Client: The target is a Cache domain-containing protein from Clostridium: MADKSGNGLNSGGQTVNISDRDYFKTAMSGTSTVSSPLTDKTTKKTLMTYSAPIKNNDQIVWVLSFARDAKEVSDKISTITFRKTVKTCLIDGNGTTIGHYDYKRVQEGENVIEIAKTNTELSELAKNFEKMKAGENGYGEYKFNGDKRVISYYSIPELNCSVGLMG

The starting nanobody, numbered sequentially along its chain, is: QVQLQESGGGLVQAGGSLRLSCAASGSILRFYLMGWYRQAPGKQRELVAHSYSYRSPEYADSVKGRFTISRDNAKNTVYLQMNSLKPEDTAVYYCNAKEYNPYGKNEDYWGQGTQVTVSS

Computed backbone of the complex, before any changes:
């Protein structure tokens, strides 16, 4: 994950600048990209770097970049703090949380759409999660405990998942 | 303020059965997760069973096939049916409930615990 100047963290938690990398430059131009997959013959891991712009009011404010690894994905998205109060989540095509600041939610297979079937205070939030599950990009409003809030979301169709930024 | 009250613990012979109850002070529909944990003297608290509002129950390997978790929404109660009890099941059993929080960590509620003792 990197800001618009290319400053971000690598998987070891070290600060890096990626402003010179092709996938960052492509994302800053408004185009999502997928790097070529490589399988490390020693570790057997297959890593594909997905890069996509994250917009606020039609301005690119972040570049989402990650390799597919369930634990590493959760660790990476937990570092996204655009406006200190924003919380980030990643859901799959079934609405199941696969990345979250609170990793227990990933371990528990949390699904806001399903929880809302018995907890009606989550109905408006779940409607936004339905749009994320359907692959939409945008933002929406919801009420929770009387408070009006906003969620911004962006689909990553190559991974059959969506990023939510909850403020 | 949610309160969870366990009951149904006690002394039972090996091979016997007990049913634990956890009564909530309000509707359990607000909890996406309710469960039972246990802690034997000198040991860490461990998961026994989880009841999710949206998926099948989950059990520790040591209790699979012997214990069953269930909910009664009308009574705002979750149950743990414990069959074929063994001395190693001896512990304090705690009820746990979790509520979704979109802005931080999910809310976590615990009961005071009920003692289960399985004699040889």
């Amino acid at each position: 994950m990197a800001d618009k100047s290319g400053n971000g963290l690598n998987s070891g938690g070290q600060t890096v600048n990626i402003s010179d990398r092709d996938y960052f430059k492509t994302a800053m131009s408004g185009t999502s990209t997928v790097s070529s997959p490589l399988t490390d013959k020693t570790t057997k891991k297959t890593l594909m770097t997905y890069s996509a712009p994250i917009k606020n009011n039609d301005q690119i404010v972040w570049v989402l970049s990650f390799a597919r690894d369930a634990k590493e994905v959760s660790d990476k998205i937990s570092t996204i703090t655009f406006r200190k109060t924003v919380k980030t989540c990643l859901i799959d095509g079934n609405g199941t949380t696969i990345g979250h600041y609170d990793y227990k939610r990933v371990q528990e297979g949390e699904n806001v759409i399903e929880i809302a079937k018995t907890n009606t205070e989550l109905s408006e939030l779940a409607k936004n999660f339905e749009k994320m599950k359907a692959g939409e990009n945008g933002y929406g409003e919801y009420k929770f405990n009387g408070d009006k809030r906003v969620i911004s979301y962006y689909s990553i169709p190559e991974l059959n998942c969506s990023v939510g930024l909850m403020g | 303020q949610v309160q969870l009250q366990e009951s149904g613990g006690g002394l039972v012979q090996a091979g016997g059965s007990l049913r634990l109850s956890c009564a909530a002070s309000g509707s359990i529909l607000r909890f996406y997760l309710m469960g039972w944990y246990r802690q034997a003297p000198g040991k860490q608290r461990e998961l026994v069973a989880h009841s999710y509002s949206y998926r099948s129950p989950e059990y520790a390997d040591s209790v699979k096939g012997r214990f069953t978790i269930s909910r009664d929404n009308a009574k705002n109660t979750v149950y743990l049916q414990m069959n074929s009890l063994k001395p190693e099941d001896t512990a304090v059993y705690y009820c746990n409930a979790k509520e979704y929080n979109p802005y931080g960590k999910n809310e976590d509620y615990w009961g005071q615990g009920t003692q289960v003792t399985v004699s040889s």

Consultant: Every structure and outcome here is a computational prediction, not an assay result.

Client: Would S53A with R55P strengthen the binder's grip on the target?

Consultant: No, the predicted grip weakens. In the binder's CDR2, Ser53 only grazes target Ile115 and Thr118, while Arg55 hydrogen-bonds to the backbone of target Glu108. The variant cannot be placed reliably, and either swap could be responsible. The starting design remains the incumbent.

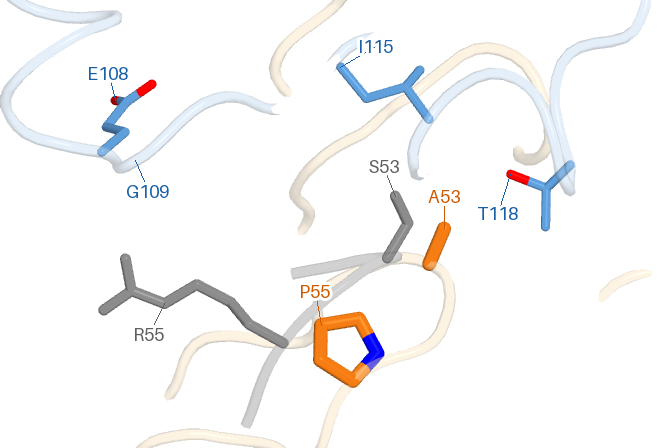
S53A and R55P near target Glu108, Ile115 and Thr118, with old side chains gray, new ones orange and target residues blue. Each close-up shows one of several predicted models, with close polar atoms joined by dashes; some don't hold up in repeat predictions, and the text doesn't count them.

Client: What is the verdict on R55P alone?

Consultant: Detrimental in the prediction, again without a trustworthy placement, so this swap suffices to do harm and is dropped. Proline has no hydrogen-bond donor for the target's Glu108 backbone, and it may also constrain the loop.

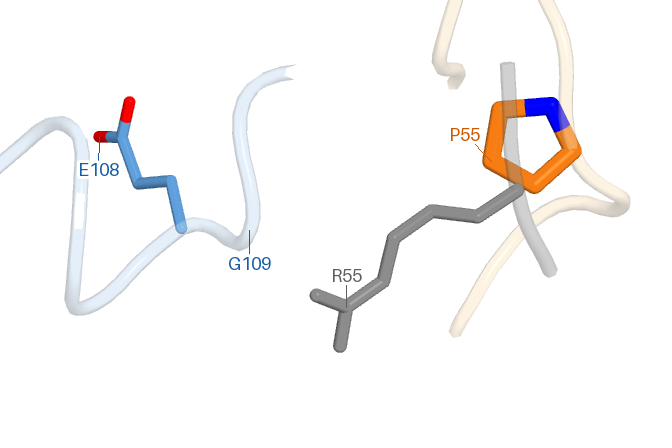
R55P beside target Glu108 and Gly109.

Client: Consider Y52F. Does it raise, lower or preserve binding?

Consultant: It preserves predicted binding. Either ring at this CDR2 position just brushes target Glu108, so the hydroxyl appears dispensable. With nothing gained, the incumbent keeps Tyr52.

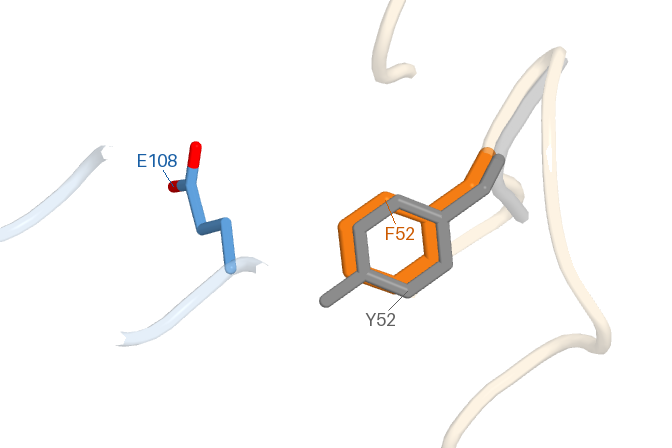
Y52F beside target Glu108.

Client: Is it true that Y100E with Y103E would leave binding unaffected?

Consultant: No, predicted binding drops sharply. In CDR3, the binder's Tyr100 rests against target Glu110, Val112, Leu122 and Leu125. Its Tyr103 lies against target Tyr142, Phe144 and Arg149, hydrogen-bonding to that arginine. The variant has no dependable fit and is discarded. Charged glutamates probably suit these largely hydrophobic surfaces poorly, though their separate effects are unknown.

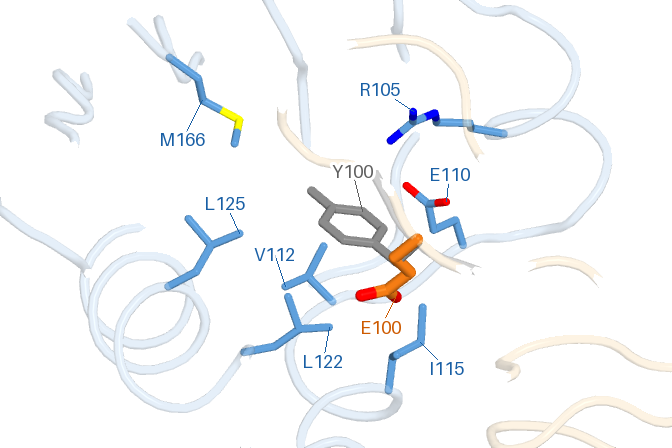
Y100E laid onto the incumbent's pose, near target Glu110, Val112, Leu122 and Leu125.

Client: Should K105E with N106W count as a gain-of-binding variant?

Consultant: No, it loses predicted binding and is set aside. Binder position 105 stays peripheral, but its CDR3 neighbour Asn106 trades hydrogen bonds to target Arg105 and Glu110 for a tryptophan leaning against target Lys104 and Arg105. Binder Tyr100 also leaves target Leu125, reaching Ile115 and hydrogen-bonding to Arg105. The new contacts may not repay the asparagine's polar ones.

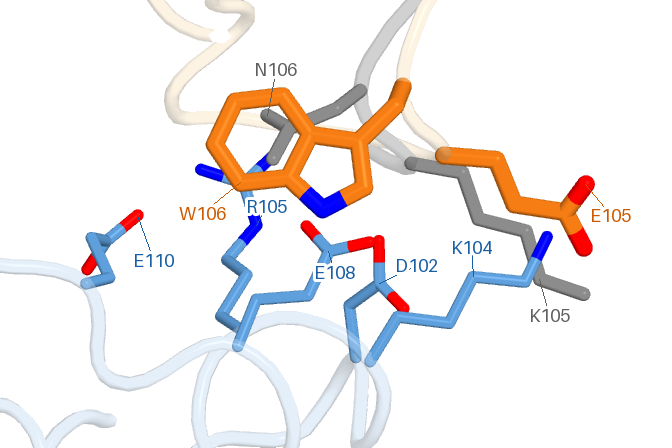
K105E and N106W near target Asp102, Lys104, Arg105 and Glu110.

Client: Would Y52D with Y54I tighten the grip?

Consultant: No, the modelled grip is far weaker, so the incumbent stands. The binder's Tyr54, in CDR2, hydrogen-bonds to the target's Glu108 backbone and covers its Gly109, Glu110, Glu114 and Ile115. Isoleucine lacks that reach and the hydroxyl, while binder Asp52 could be repelled by target Glu108. Both explanations are inferences, since no reliable complex emerges.

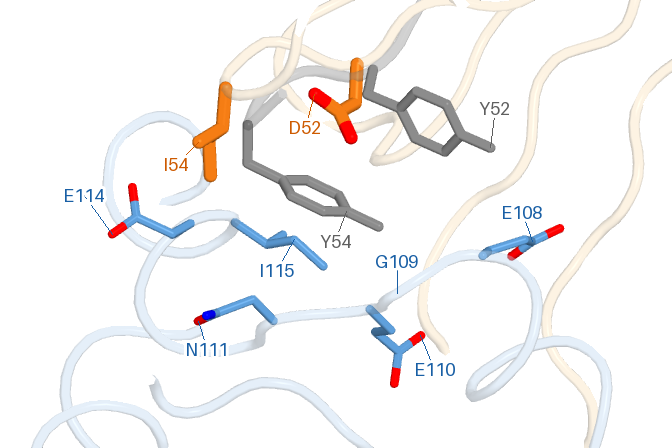
Y52D and Y54I laid onto the incumbent's pose, near target Glu108, Glu110 and Ile115.

Client: Your verdict on Y54R with N101Y?

Consultant: Strongly detrimental, as computed, and not kept. The pair removes the binder's Tyr54 ring and adds bulk at CDR3 Asn101, which hydrogen-bonds through its backbone to target Arg105. Arginine might seem a match for the target's glutamates, yet this variant has no credible placement. The blame cannot be divided.

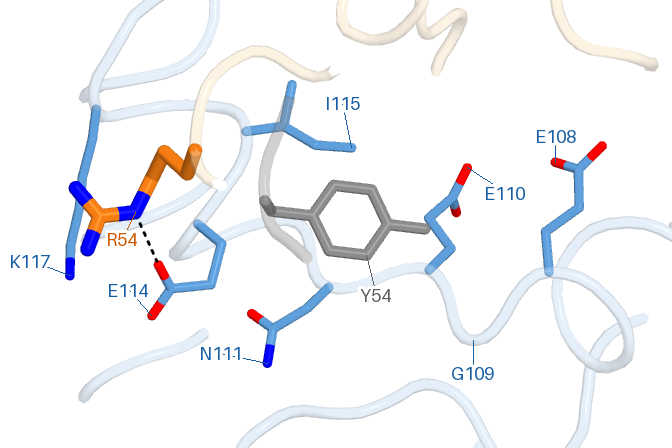
Y54R near target Glu108, Glu110, Glu114 and Ile115.

Client: Take Y52E with R55T. Is binding raised, lowered or preserved?

Consultant: Greatly lowered in the prediction, with the binding geometry unresolved, so neither swap stays. The binder loses the arginine that bonds to the target's Glu108 backbone and gains an acid near that same glutamate. Making CDR2 more negative plausibly works against this acidic patch.

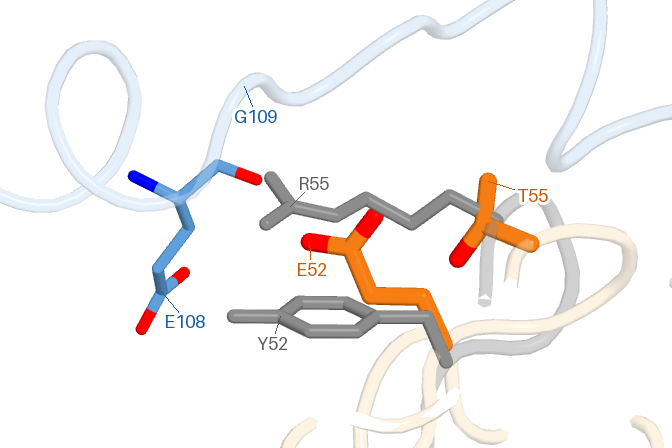
Y52E and R55T laid onto the incumbent's pose, beside target Glu108 and Gly109.

Client: Would binding be unaffected by Y54K with G104L?

Consultant: No, expected binding falls steeply, and the incumbent holds. Lysine cannot reproduce the flat face of binder Tyr54. In CDR3, binder Gly104 makes a backbone hydrogen bond to target Arg105, and leucine might crowd that approach. With no reliable structure for the variant, either could matter.

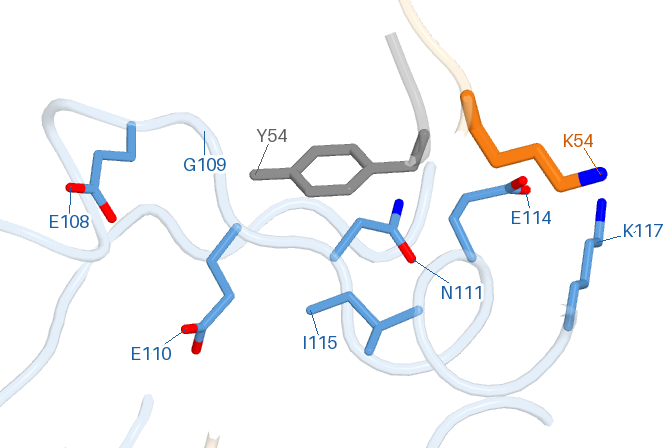
Y54K laid onto the incumbent's pose, near target Glu108, Glu110, Glu114 and Ile115.

Client: Is K98I with P102S a gain-of-binding variant?

Consultant: No, predicted binding declines, and both CDR3 swaps are dropped. Binder Ile98 makes no lasting contact, giving up the lysine's salt bridge to target Glu108, though also its like-charge encounter with target Lys104. Binder Ser102 hydrogen-bonds to target Tyr142 where proline sat against Phe144. The binder's Tyr54 and Tyr103 lose contacts too, suggesting that the disturbance spreads across both loops.

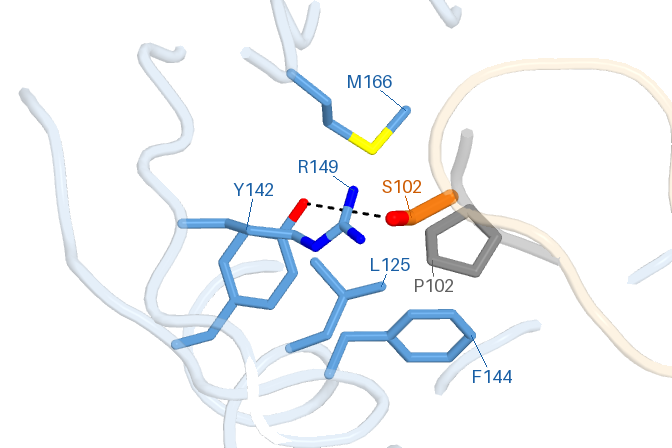
P102S near target Leu125, Tyr142 and Phe144.

Client: Would Y100L strengthen the binder's hold?

Consultant: Yes, predicted binding strengthens, and this becomes the incumbent. Binder Leu100 keeps target Glu110 and Leu122 but releases Val112 and Leu125, and binder Pro102 now reaches Leu125. A smaller hydrophobic side chain may let the loop settle better, even while touching less itself.

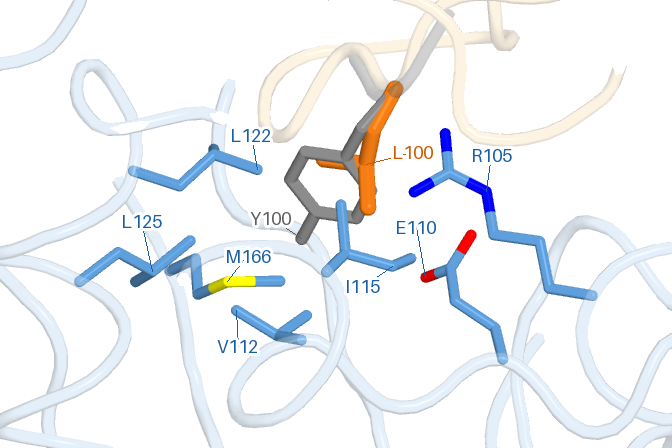
Y100L among target Glu110, Val112, Leu122 and Leu125.

Client: And the verdict on L29H with N101D?

Consultant: Neutral in the prediction, so neither is adopted. In CDR1, binder His29 keeps the leucine's contact with target Thr118 and adds a backbone hydrogen bond. Binder Asp101 retains the backbone bond to target Arg105. Binder Pro102 gains target Tyr142, while binder Tyr103 exchanges target Phe144 for Thr85. These shifts seem to balance out.

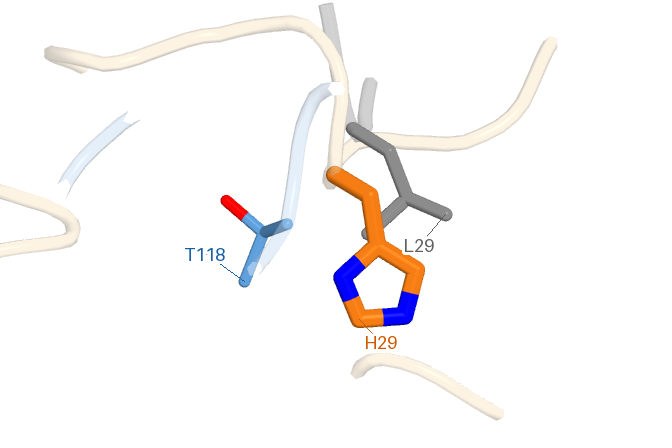
L29H beside target Thr118.

Client: Consider Y54I by itself. Does binding rise, fall or hold?

Consultant: It falls heavily in the prediction, leaving no convincing complex, and the incumbent keeps Tyr54. This step isolates the position: hydrophobicity alone is not enough. The tyrosine's broad ring and its hydrogen bond to the target's Glu108 backbone are the likely missing features.

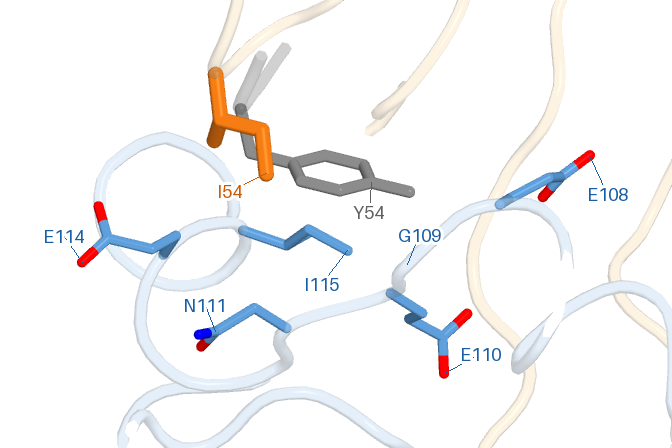
Y54I near target Glu108, Gly109, Glu110, Glu114 and Ile115.

Client: Is it true that R30K with K98R would make no difference?

Consultant: No, predicted binding rises, and both join the incumbent. In CDR1, binder Arg30 only skims target Asn119, whereas Lys30 forms a backbone hydrogen bond with it. Binder Arg98 keeps the salt bridge to target Glu108 and remains near target Lys104. Both swaps conserve charge and may refine the fit, but neither earns sole credit.

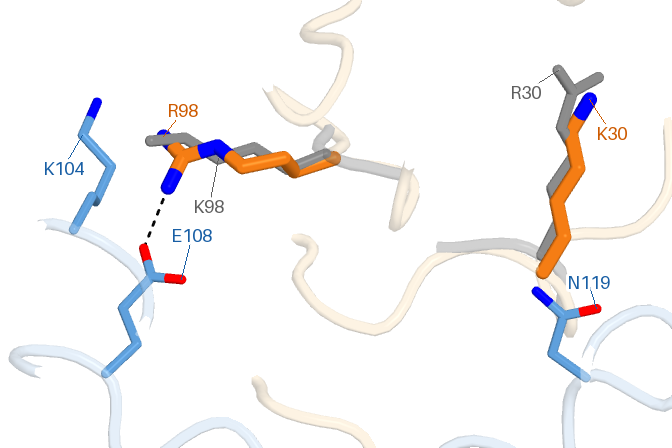
R30K and K98R with target Lys104, Glu108 and Asn119.

Client: Should Y52E with N106L be considered a gain?

Consultant: No, it is a large predicted loss and is discarded. Binder Tyr52 now rests against target Glu108, where another glutamate would probably be repelled. Leucine's side chain cannot replace the hydrogen bonds from binder Asn106 to target Arg105 and Glu110. The variant's placement is too uncertain to say which matters more.

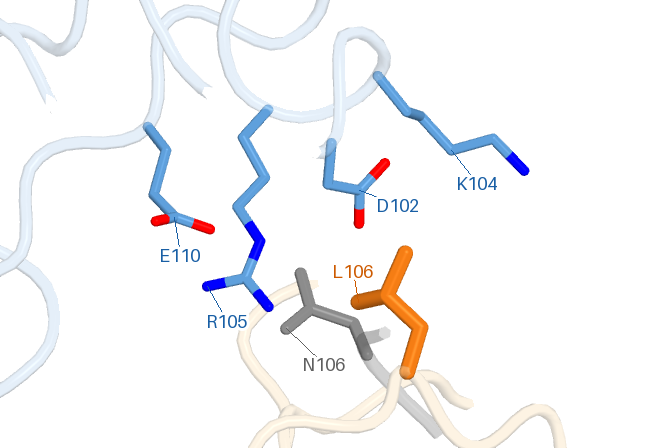
N106L laid onto the incumbent's pose, near target Arg105 and Glu110.

Client: Would P102A improve the grip?

Consultant: No, the computed grip loosens, so Pro102 stays. Binder Ala102 keeps target Phe144 but loses Leu125. Next door, binder Tyr103 leaves target Tyr142 and Phe144, though it gains a hydrogen bond to the target's Thr85 backbone. Proline probably both fills this hydrophobic spot and shapes the loop.

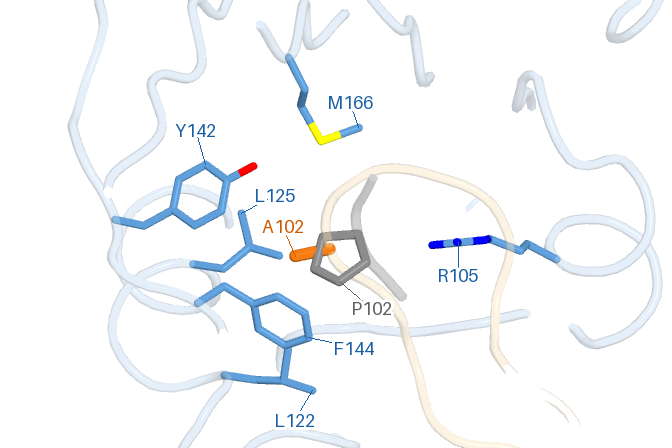
P102A near target Leu122, Leu125, Tyr142 and Phe144.

Client: What is your verdict on Y32M with E99K?

Consultant: Beneficial, as modelled, and both carry forward. In CDR1, binder Met32 keeps the contact with target Ile115 but forfeits the tyrosine's hydrogen bond to target Glu108. In CDR3, binder Glu99 has no stable partner, whereas Lys99 forms a salt bridge with target Glu121. That charge match is a plausible cause, but the swaps are only seen together.

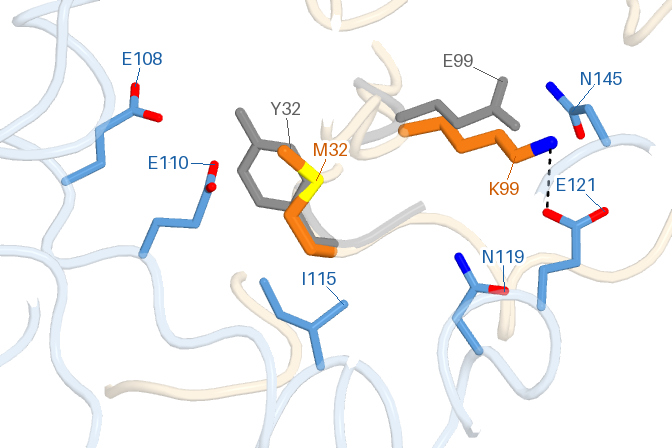
Y32M and E99K near target Glu108, Ile115 and Glu121.

Client: Consider N101V. Does it raise, lower or preserve binding?

Consultant: It raises predicted binding and enters the incumbent. Binder Val101 keeps the backbone hydrogen bond to target Arg105, so the visible gains lie elsewhere. Binder Pro102 adds target Tyr142, and binder Tyr103 reaches target Lys87 and bonds to the Thr85 backbone. Branched valine may steady the loop, but similar shifts accompany the neutral pair containing N101D, so contacts explain this only partly.

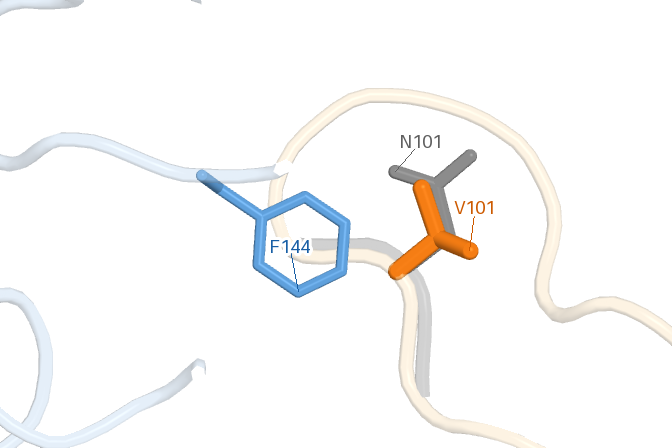
N101V near target Phe144.

Client: Which design is best overall?

Consultant: The one combining R30K, Y32M, K98R, E99K, Y100L and N101V. Its predicted binding is far better than the start's, and its interface is modelled with confidence: QVQLQESGGGLVQAGGSLRLSCAASGSILKFMLMGWYRQAPGKQRELVAHSYSYRSPEYADSVKGRFTISRDNAKNTVYLQMNSLKPEDTAVYYCNARKLVPYGKNEDYWGQGTQVTVSS

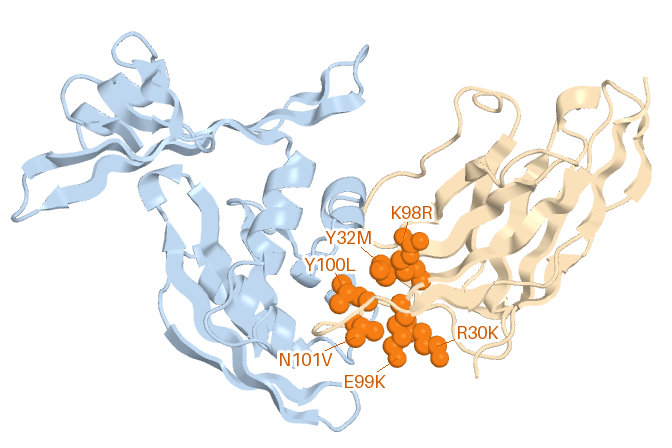
The final complex, with the target pale blue, the binder pale orange and side chains that differ from the start as orange spheres.

Client: So what does this target want from a binder?

Consultant: Along the target's acidic stretch from Glu108 to Glu114, the predictions favor binder Tyr54 and Arg55, both bonding to the Glu108 backbone, with an aromatic ring at binder position 52. They favor positive side chains at binder positions 98 and 99, paired with target Glu108 and Glu121. In CDR1, Leu29, Lys30 and Met32 meet target Thr118, Asn119 and Ile115, respectively.

In CDR3, they favor compact hydrophobic residues: Leu100, Val101 and Pro102, with the proline against target Leu122, Leu125, Tyr142 and Phe144. Binder Tyr103 spans target Thr85, Lys87, Arg149, Met166 and Gly167. Small Gly104 and polar Asn106 supply the binder's hydrogen bonds around target Arg105.

The clearest predicted liabilities in the binder are replacing Tyr54, putting proline at 55 and trimming Pro102 to alanine. Acids at 52, 100 or 103 and bulky hydrophobic residues at 104 or 106 also look best avoided, although that evidence comes only from paired swaps.